# Fitting a minibinder to a Streptomyces monooxygenase family protein

A tryptophan projected from one of the target's helices, beside the strands that formed the middle of the binding site. The target was an antibiotic biosynthesis monooxygenase family protein from Streptomyces, possibly a single domain of it, and the binder was a 66-residue miniprotein.

Target sequence: MDAFAEKWEQRAAIMSKKPGFIDTKLHRARASDGRFQLVNVAHWESQEAWEAATADPGFASRADAARESKETPATPNPGLYDVVVTFP

Starting binder: SLVEYIPFSEDGKNKNGKPTLYPVMAFRFKDIKSEKDFERLAEEILDRLIFYNAKEFRKEIKKQNQ

This is the structural model for those sequences.
Amino acid sequence: MDAFAEKWEQRAAIMSKKPGFIDTKLHRARASDGRFQLVNVAHWESQEAWEAATADPGFASRADAARESKETPATPNPGLYDVVVTFP
Amino acid sequence: SLVEYIPFSEDGKNKNGKPTLYPVMAFRFKDIKSEKDFERLAEEILDRLIFYNAKEFRKEIKKQNQ
């Protein structure tokens, strides 16, 4: 995990320089048989800012290459969320 | 909710009073046999976890913009 966490943090630091970035948190399931083993929750000022940042050719090409790997037994579940209720 | 424990968050709105965005990427891994296997899989999808190519979110983006 430590080596992976460093690689994740390096990429988060790059994204943190983009206009509209707020923060990001990576969550790992405690149980190995959980529904989602990794969940990354990012937070951006707007969808426009997020789309502009992810359109950076250097980032987009890396994500496209990883997505086109069909040999990986990992299923993505993307979603876009607003905060609708907070407690406390 | 995949948004865990953001108590008293005013981060739900930007300086214009509009909702801020939480893009979430969750991965289900199959047949994890060891911590080393988990780390190998995690590294393979790392760029998809954080760079969030908008192509992976295309359906969700269309719904929200329409």

That tryptophan was the target's Trp50. The binder laid a strand between two stretches of target backbone, while its second helix lay against the target's Phe4, Lys7, Trp8 and Arg11. All structures were computed, and every effect came from comparing predicted interfaces rather than from measurement.

Each variant carried two replacements in the binder and was compared with the running best, initially the starting design. Residues below belong to the binder unless assigned to the target.

## 1. Positions 54 and 55

Within the binder, changing alanine 54 to glycine and lysine 55 to isoleucine sharply decreased predicted affinity. Ala54 had only grazed the target's Thr54, and Lys55 had no lasting contact, yet the variant could not be placed reliably. The contacts did not explain this, although glycine may have loosened the third helix.

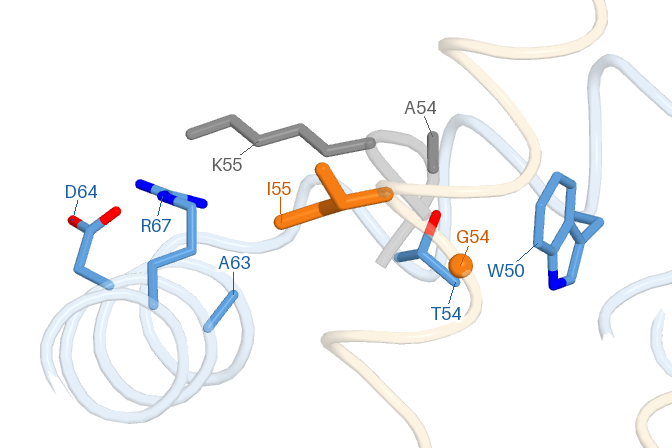
Alanine 54 to glycine and lysine 55 to isoleucine near the target's Trp50 and Thr54, with old side chains gray, new ones orange and target residues blue. Here and below, any dashes link polar atoms that lie close in one sampled model; the discussion ignores those that don't recur across predictions.

## 2. Positions 26 and 60

The variant with alanine 26 to aspartate and glutamate 60 to arginine was predicted to be strongly affinity-lowering, and its position became uncertain. Ala26, on the strand, had nestled against the target's Phe36 and Val39, while Glu60 hardly reached the target. Burying a charge among those nonpolar groups was a plausible cost.

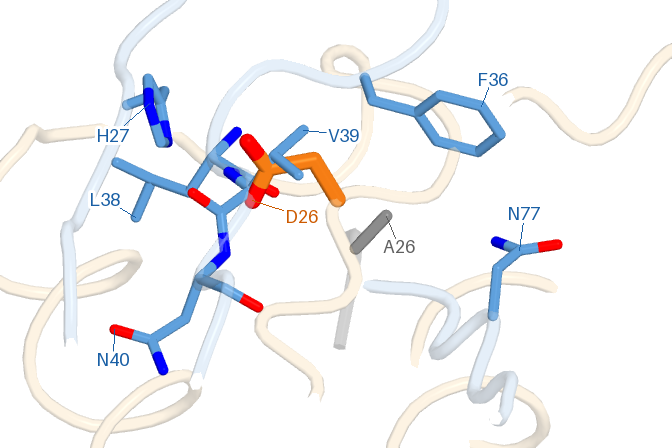
Alanine 26 to aspartate, overlaid on the earlier pose, beside the target's Phe36 and Val39.

## 3. Positions 43 and 55

Introducing glutamate 43 to aspartate and lysine 55 to proline gave a large decline in modelled binding, with no dependable docking. Glu43 had formed a salt bridge with the target's Lys7. The shorter aspartate may have fallen short of it, or proline may have distorted the third helix.

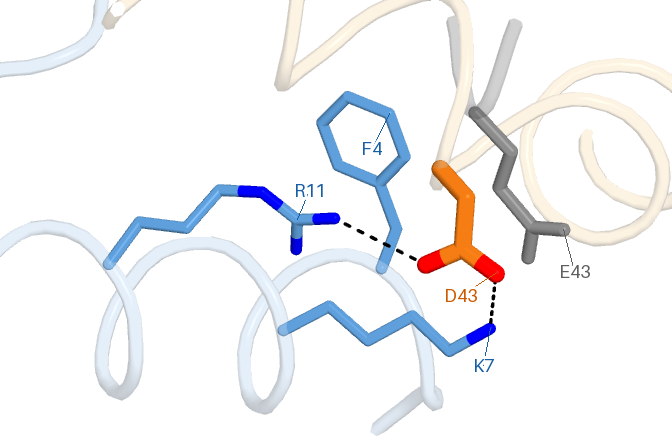
Glutamate 43 to aspartate near the target's Phe4, Lys7 and Arg11.

## 4. Positions 23 and 24

Changing proline 23 to phenylalanine and valine 24 to glutamine left predicted affinity about the same. Phe23 kept the target's Trp50 and Leu80 as neighbours but exchanged its Ala42 and Trp44 for Pro78. Gln24 traded the target's Val41 for Val39. Both retained their backbone hydrogen bonds, which may explain the tolerance. The starting design remained the running best.

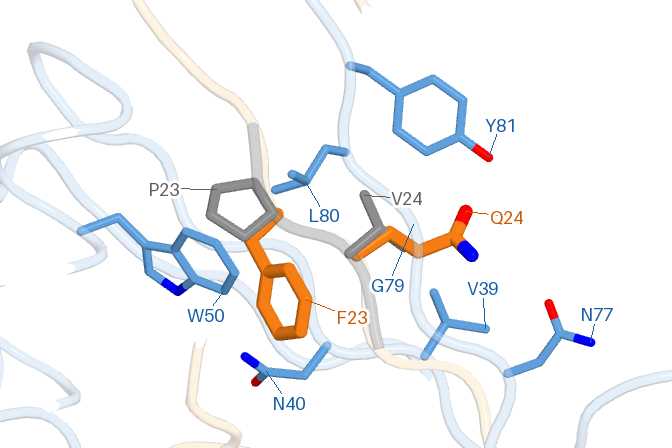
Proline 23 to phenylalanine and valine 24 to glutamine among the target's Val39, Trp50, Leu80 and Tyr81.

## 5. Positions 29 and 47

Phenylalanine 29 to tryptophan with aspartate 47 to serine was computed to be heavily affinity-lowering, leaving no trustworthy complex. Phe29 had rested against the target's Gln37, Leu38 and Ala74, where a larger ring might not fit. Asp47 had formed salt bridges with the target's Arg11 and Arg62, which uncharged serine could not reproduce.

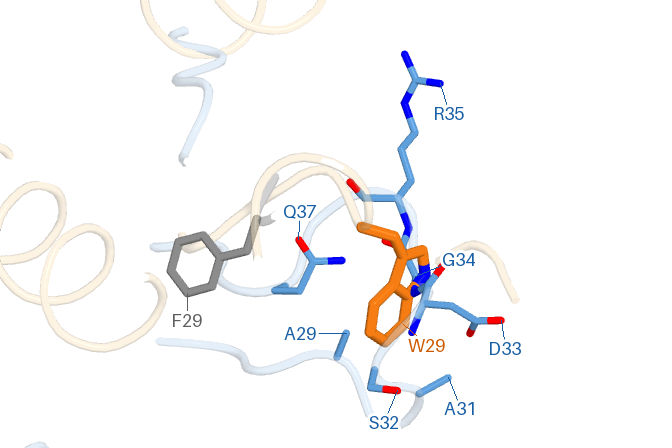
Phenylalanine 29 to tryptophan, superimposed on the earlier pose, near the target's Arg35 and Gln37.

## 6. Positions 48 and 53

Introducing arginine 48 to glutamate and asparagine 53 to proline improved predicted binding. Arg48, on the second helix, had lain against the target's Ala66 and positively charged Arg67. Glu48 stayed beside that arginine and gained a salt bridge with the target's Lys70, so a negative charge seemed better suited to this patch. In the following loop, Pro53 gave up a hydrogen bond to the target's Asp64 and leaned on its Ala60, perhaps also stiffening the turn. Neither replacement could be credited alone, and both entered the running best.

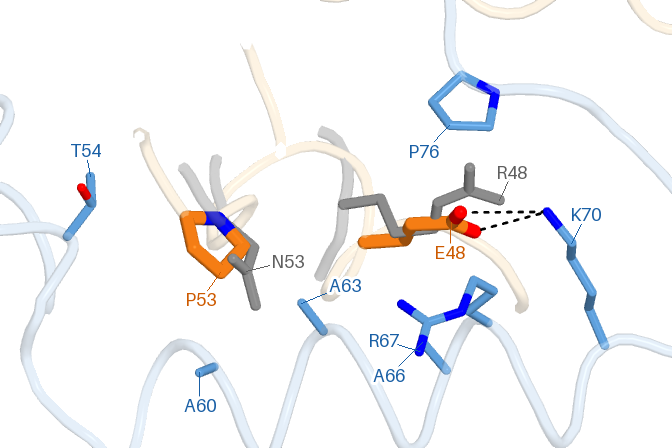
Arginine 48 to glutamate and asparagine 53 to proline with the target's Ala60, Arg67 and Lys70.

## 7. Positions 25 and 28

Changing methionine 25 to alanine and arginine 28 to lysine greatly decreased expected affinity. Ala25 kept the backbone pairing with the target's Asn40 but lost methionine's reach to its Pro76 and Pro78. Lys28 still touched the target's Phe36 and added hydrogen bonds to its backbone, so the uncovered prolines seemed the likelier cost.

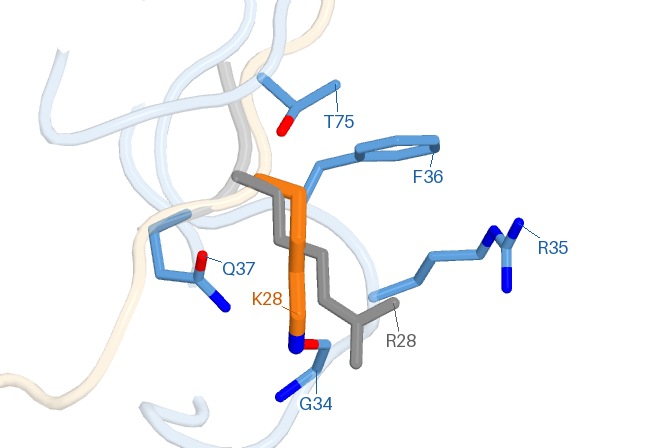
Arginine 28 to lysine beside the target's Gly34, Arg35, Phe36 and Thr75.

## 8. Positions 41 and 53

The variant with leucine 41 to asparagine and proline 53 to leucine was predicted to be severely affinity-lowering and found no settled placement. Leu41 had touched the target's Thr72, and Pro53 its Ala60. Losing a nonpolar helix residue or the loop's rigidity could each have contributed.

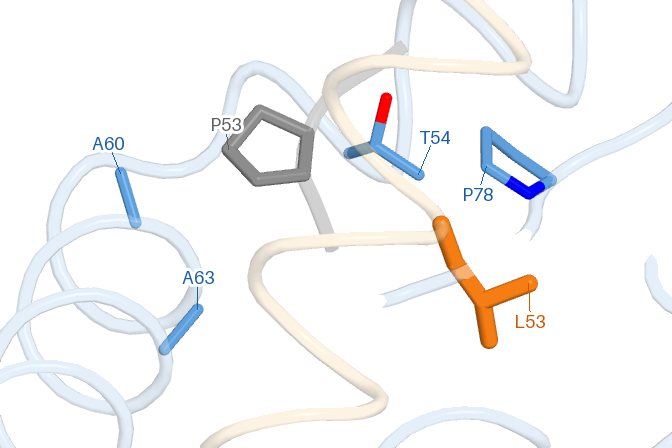
Proline 53 to leucine, laid over the earlier pose, near the target's Thr54 and Ala60.

## 9. Positions 40 and 46

Introducing arginine 40 to lysine and leucine 46 to lysine brought a steep fall in computed binding, and the docking became unreliable. Arg40 had paired with the target's Glu71, and lysine preserved that positive charge. Leu46, however, had sat among the target's Phe4, Lys7, Trp8 and Arg11, where lysine would probably bury a charge beside others of the same sign.

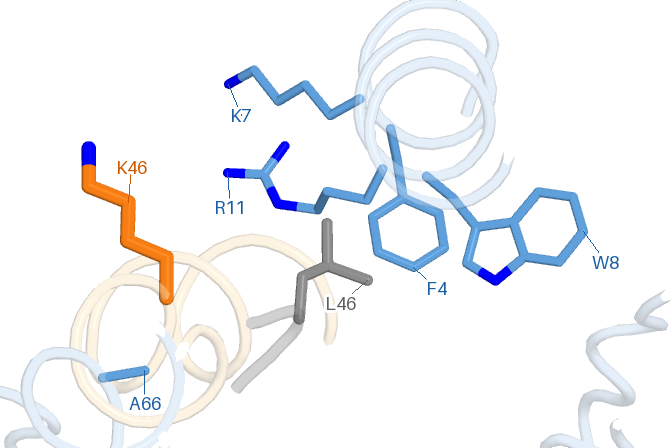
Leucine 46 to lysine, shown on the earlier pose, among the target's Phe4, Lys7, Trp8 and Arg11.

## 10. Positions 8 and 22

Changing phenylalanine 8 to leucine and tyrosine 22 to threonine decreased predicted affinity. Position 8 was peripheral before and after. Tyr22 had covered the target's Val41, His43, Tyr81 and Val83 and hydrogen-bonded to the histidine. Thr22 kept the backbone pairing but lost both valines and the bond to histidine, suggesting that it was too small for this surface.

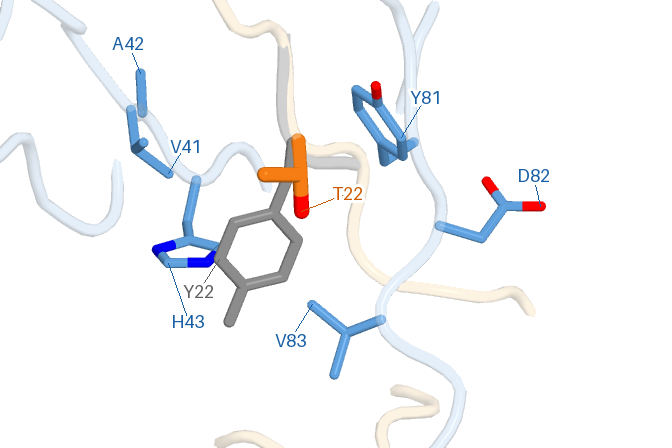
Tyrosine 22 to threonine facing the target's Val41, His43, Tyr81 and Val83.

## 11. Positions 27 and 38

Phenylalanine 27 to histidine with phenylalanine 38 to glutamine was modelled as strongly affinity-lowering, without a credible bound arrangement. Phe27 had lain along the target's Ala74, Thr75 and Pro76, and Phe38 against its Arg28, Gln37 and Leu38. Both replacements were more polar and probably weakened this nonpolar packing.

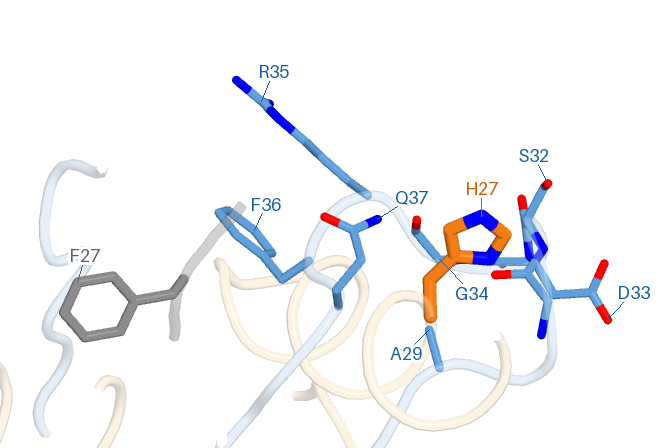
Phenylalanine 27 to histidine, overlaid on the earlier pose, near the target's Phe36 and Gln37.

## 12. Positions 22 and 51

Introducing tyrosine 22 to isoleucine and phenylalanine 51 to tryptophan produced a decline in expected binding. Like threonine, Ile22 lost the target's Val41 and the hydrogen bond to its His43. Trp51 kept the target's Ile14, Met15 and Phe59 and reached its Lys18, but left its Arg11 and Arg62. The larger ring apparently sat differently in that pocket.

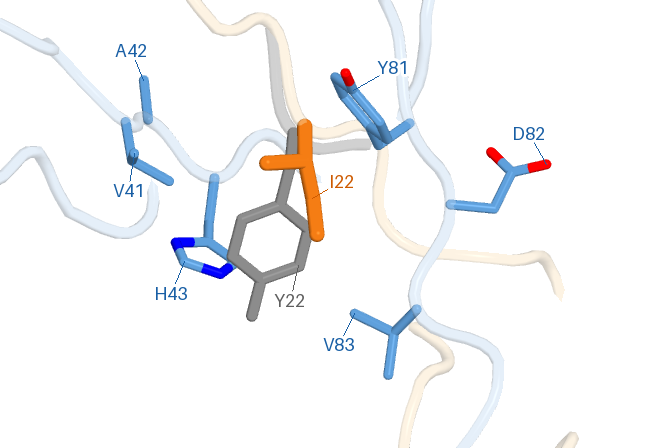
Tyrosine 22 to isoleucine against the target's Val41, His43, Tyr81 and Val83.

## 13. Positions 40 and 52

Changing arginine 40 to proline and tyrosine 52 to phenylalanine greatly reduced predicted affinity. Pro40 lost the salt bridge with the target's Glu71 and probably strained the second helix. Tyr52 had rested on the target's Pro76, which Phe52, lacking the hydroxyl, only brushed.

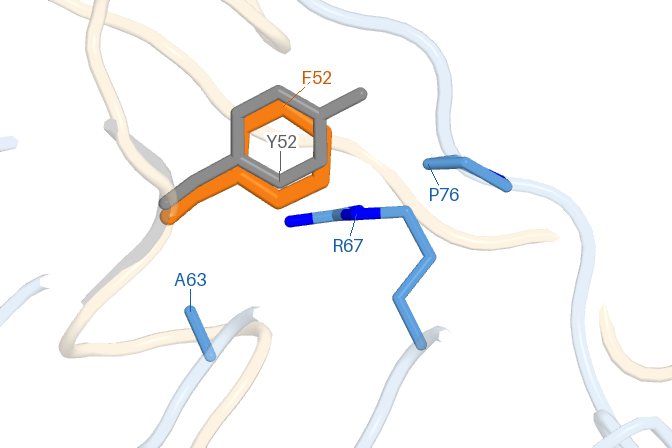
Tyrosine 52 to phenylalanine near the target's Ala63, Arg67 and Pro76.

## 14. Positions 20 and 28

The variant with threonine 20 to tryptophan and arginine 28 to serine was computed to be affinity-lowering. Trp20 touched the target's Ile22 and His43 but lost threonine's hydrogen bond to that histidine and its contact with the target's Glu45. Ser28 removed a positive charge near the target's Arg35 and paired with its Thr75 backbone, but no longer reached its Phe36. The losses apparently outweighed the gains.

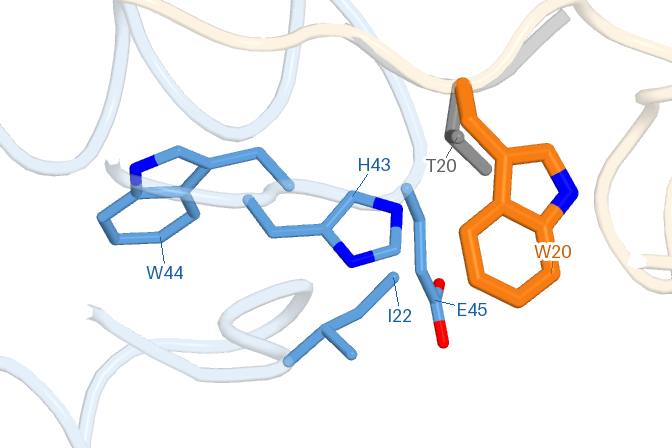
Threonine 20 to tryptophan beside the target's Ile22, His43 and Glu45.

## 15. Positions 42 and 51

Introducing alanine 42 to glycine and phenylalanine 51 to valine caused a large drop in predicted binding and left the orientation unresolved. Ala42 had touched the target's Phe4, and glycine both removed that methyl group and is a poor helix former. Valine was probably too short to span the pocket between the target's Met15 and Phe59.

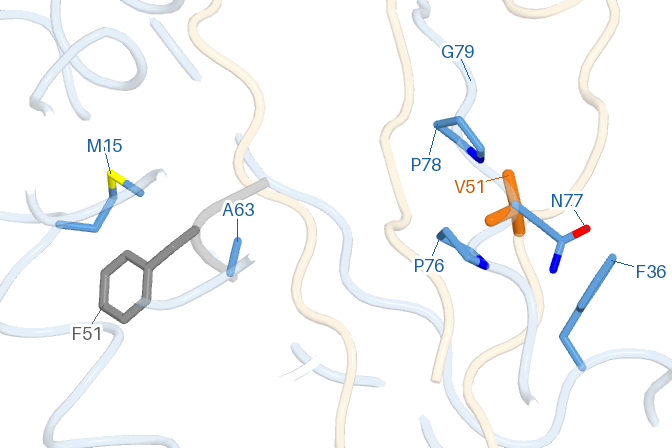
Phenylalanine 51 to valine, superimposed on the earlier pose, with the target's Met15, Ala63 and Pro76.

## 16. Positions 24 and 48

Changing valine 24 to phenylalanine and glutamate 48 to asparagine sharply lowered modelled affinity, and no convincing complex emerged. Val24 had fitted against the target's Val41 and Tyr81, where flexible glutamine had been tolerated but a rigid ring may have been too bulky. Asn48 also lacked the charge that had paired with the target's Lys70.

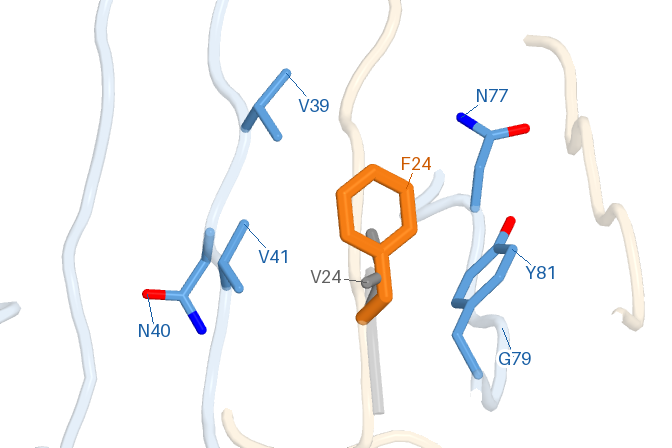
Valine 24 to phenylalanine among the target's Val39, Val41 and Tyr81.

## 17. Positions 6 and 51

Isoleucine 6 to valine with phenylalanine 51 to arginine was predicted to be strongly affinity-lowering, with the placement again in doubt. Ile6 had scarcely met the target's Val84. The likelier cause was Arg51, which brought a positive charge to a nonpolar pocket flanked by the target's Arg11 and Arg62.

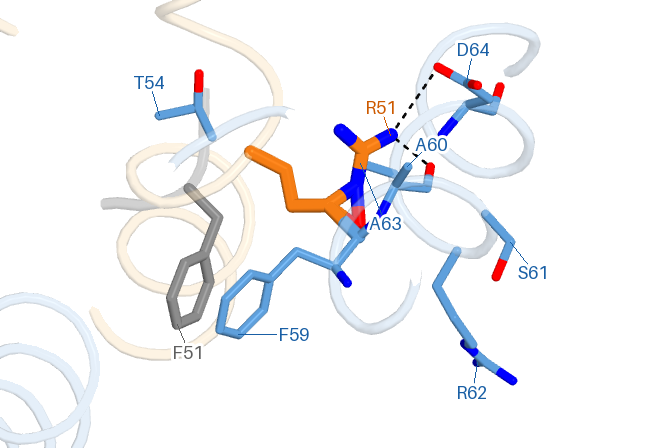
Phenylalanine 51 to arginine near the target's Phe59 and Arg62.

## 18. Positions 22 and 23

Introducing tyrosine 22 to tryptophan and proline 23 to arginine improved predicted binding. Trp22 kept all of tyrosine's partners, including the hydrogen bond to the target's His43, and its broader ring may have covered them more fully. Arg23 lost the target's Trp44 but still lay against its Ala42, Trp50 and Leu80. Unlike proline, it also offered a backbone NH for strand pairing, though so had phenylalanine in variant 4. The similar contacts left the source of the gain uncertain. Both replacements were carried forward.

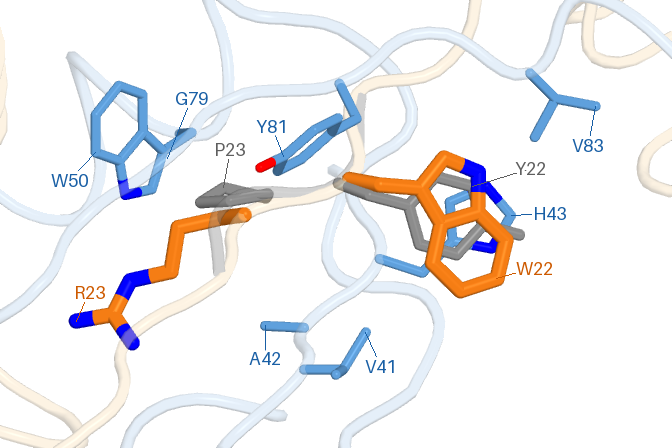
Tyrosine 22 to tryptophan and proline 23 to arginine with the target's Val41, His43, Trp50 and Tyr81.

## The final design

Variant 18 was the best overall, combining Trp22, Arg23, Glu48 and Pro53. Its interface was modelled with confidence, and its predicted binding was far better than that of the starting design.

Final binder: SLVEYIPFSEDGKNKNGKPTLWRVMAFRFKDIKSEKDFERLAEEILDELIFYPAKEFRKEIKKQNQ

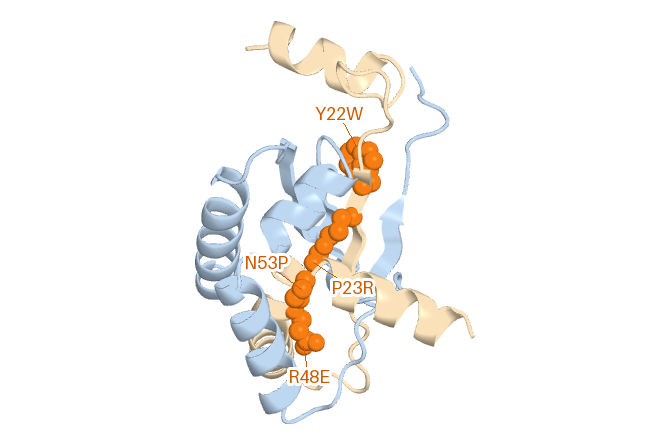
The whole final complex, with the target pale blue, the binder pale orange and side chains that differ from the start as orange spheres.

## What the target wanted from a binder

Because replacements came in pairs, the preference at any one position remained an inference. The predictions favored a strand at positions 21 to 27 that paired with the target's backbone on both sides. It did best with a large aromatic able to hydrogen-bond at 22, a small nonpolar residue at 26, and methionine at 25 and phenylalanine at 27 covering the target's prolines. Position 23, beside the target's Trp50, accepted quite different side chains, while 24 accepted valine or glutamine.

Along the second helix and the following loop, the predictions favored nonpolar Phe38, Ala42, Leu46 and Phe51, with Pro53 in the turn. Acidic residues at 43, 47 and 48 matched the target's Lys7, Arg11, Arg62 and Lys70. They argued against charges at 26, 46 or 51, smaller side chains at 22 or 25, resizing the ring at 51, and glycine or proline within the helices.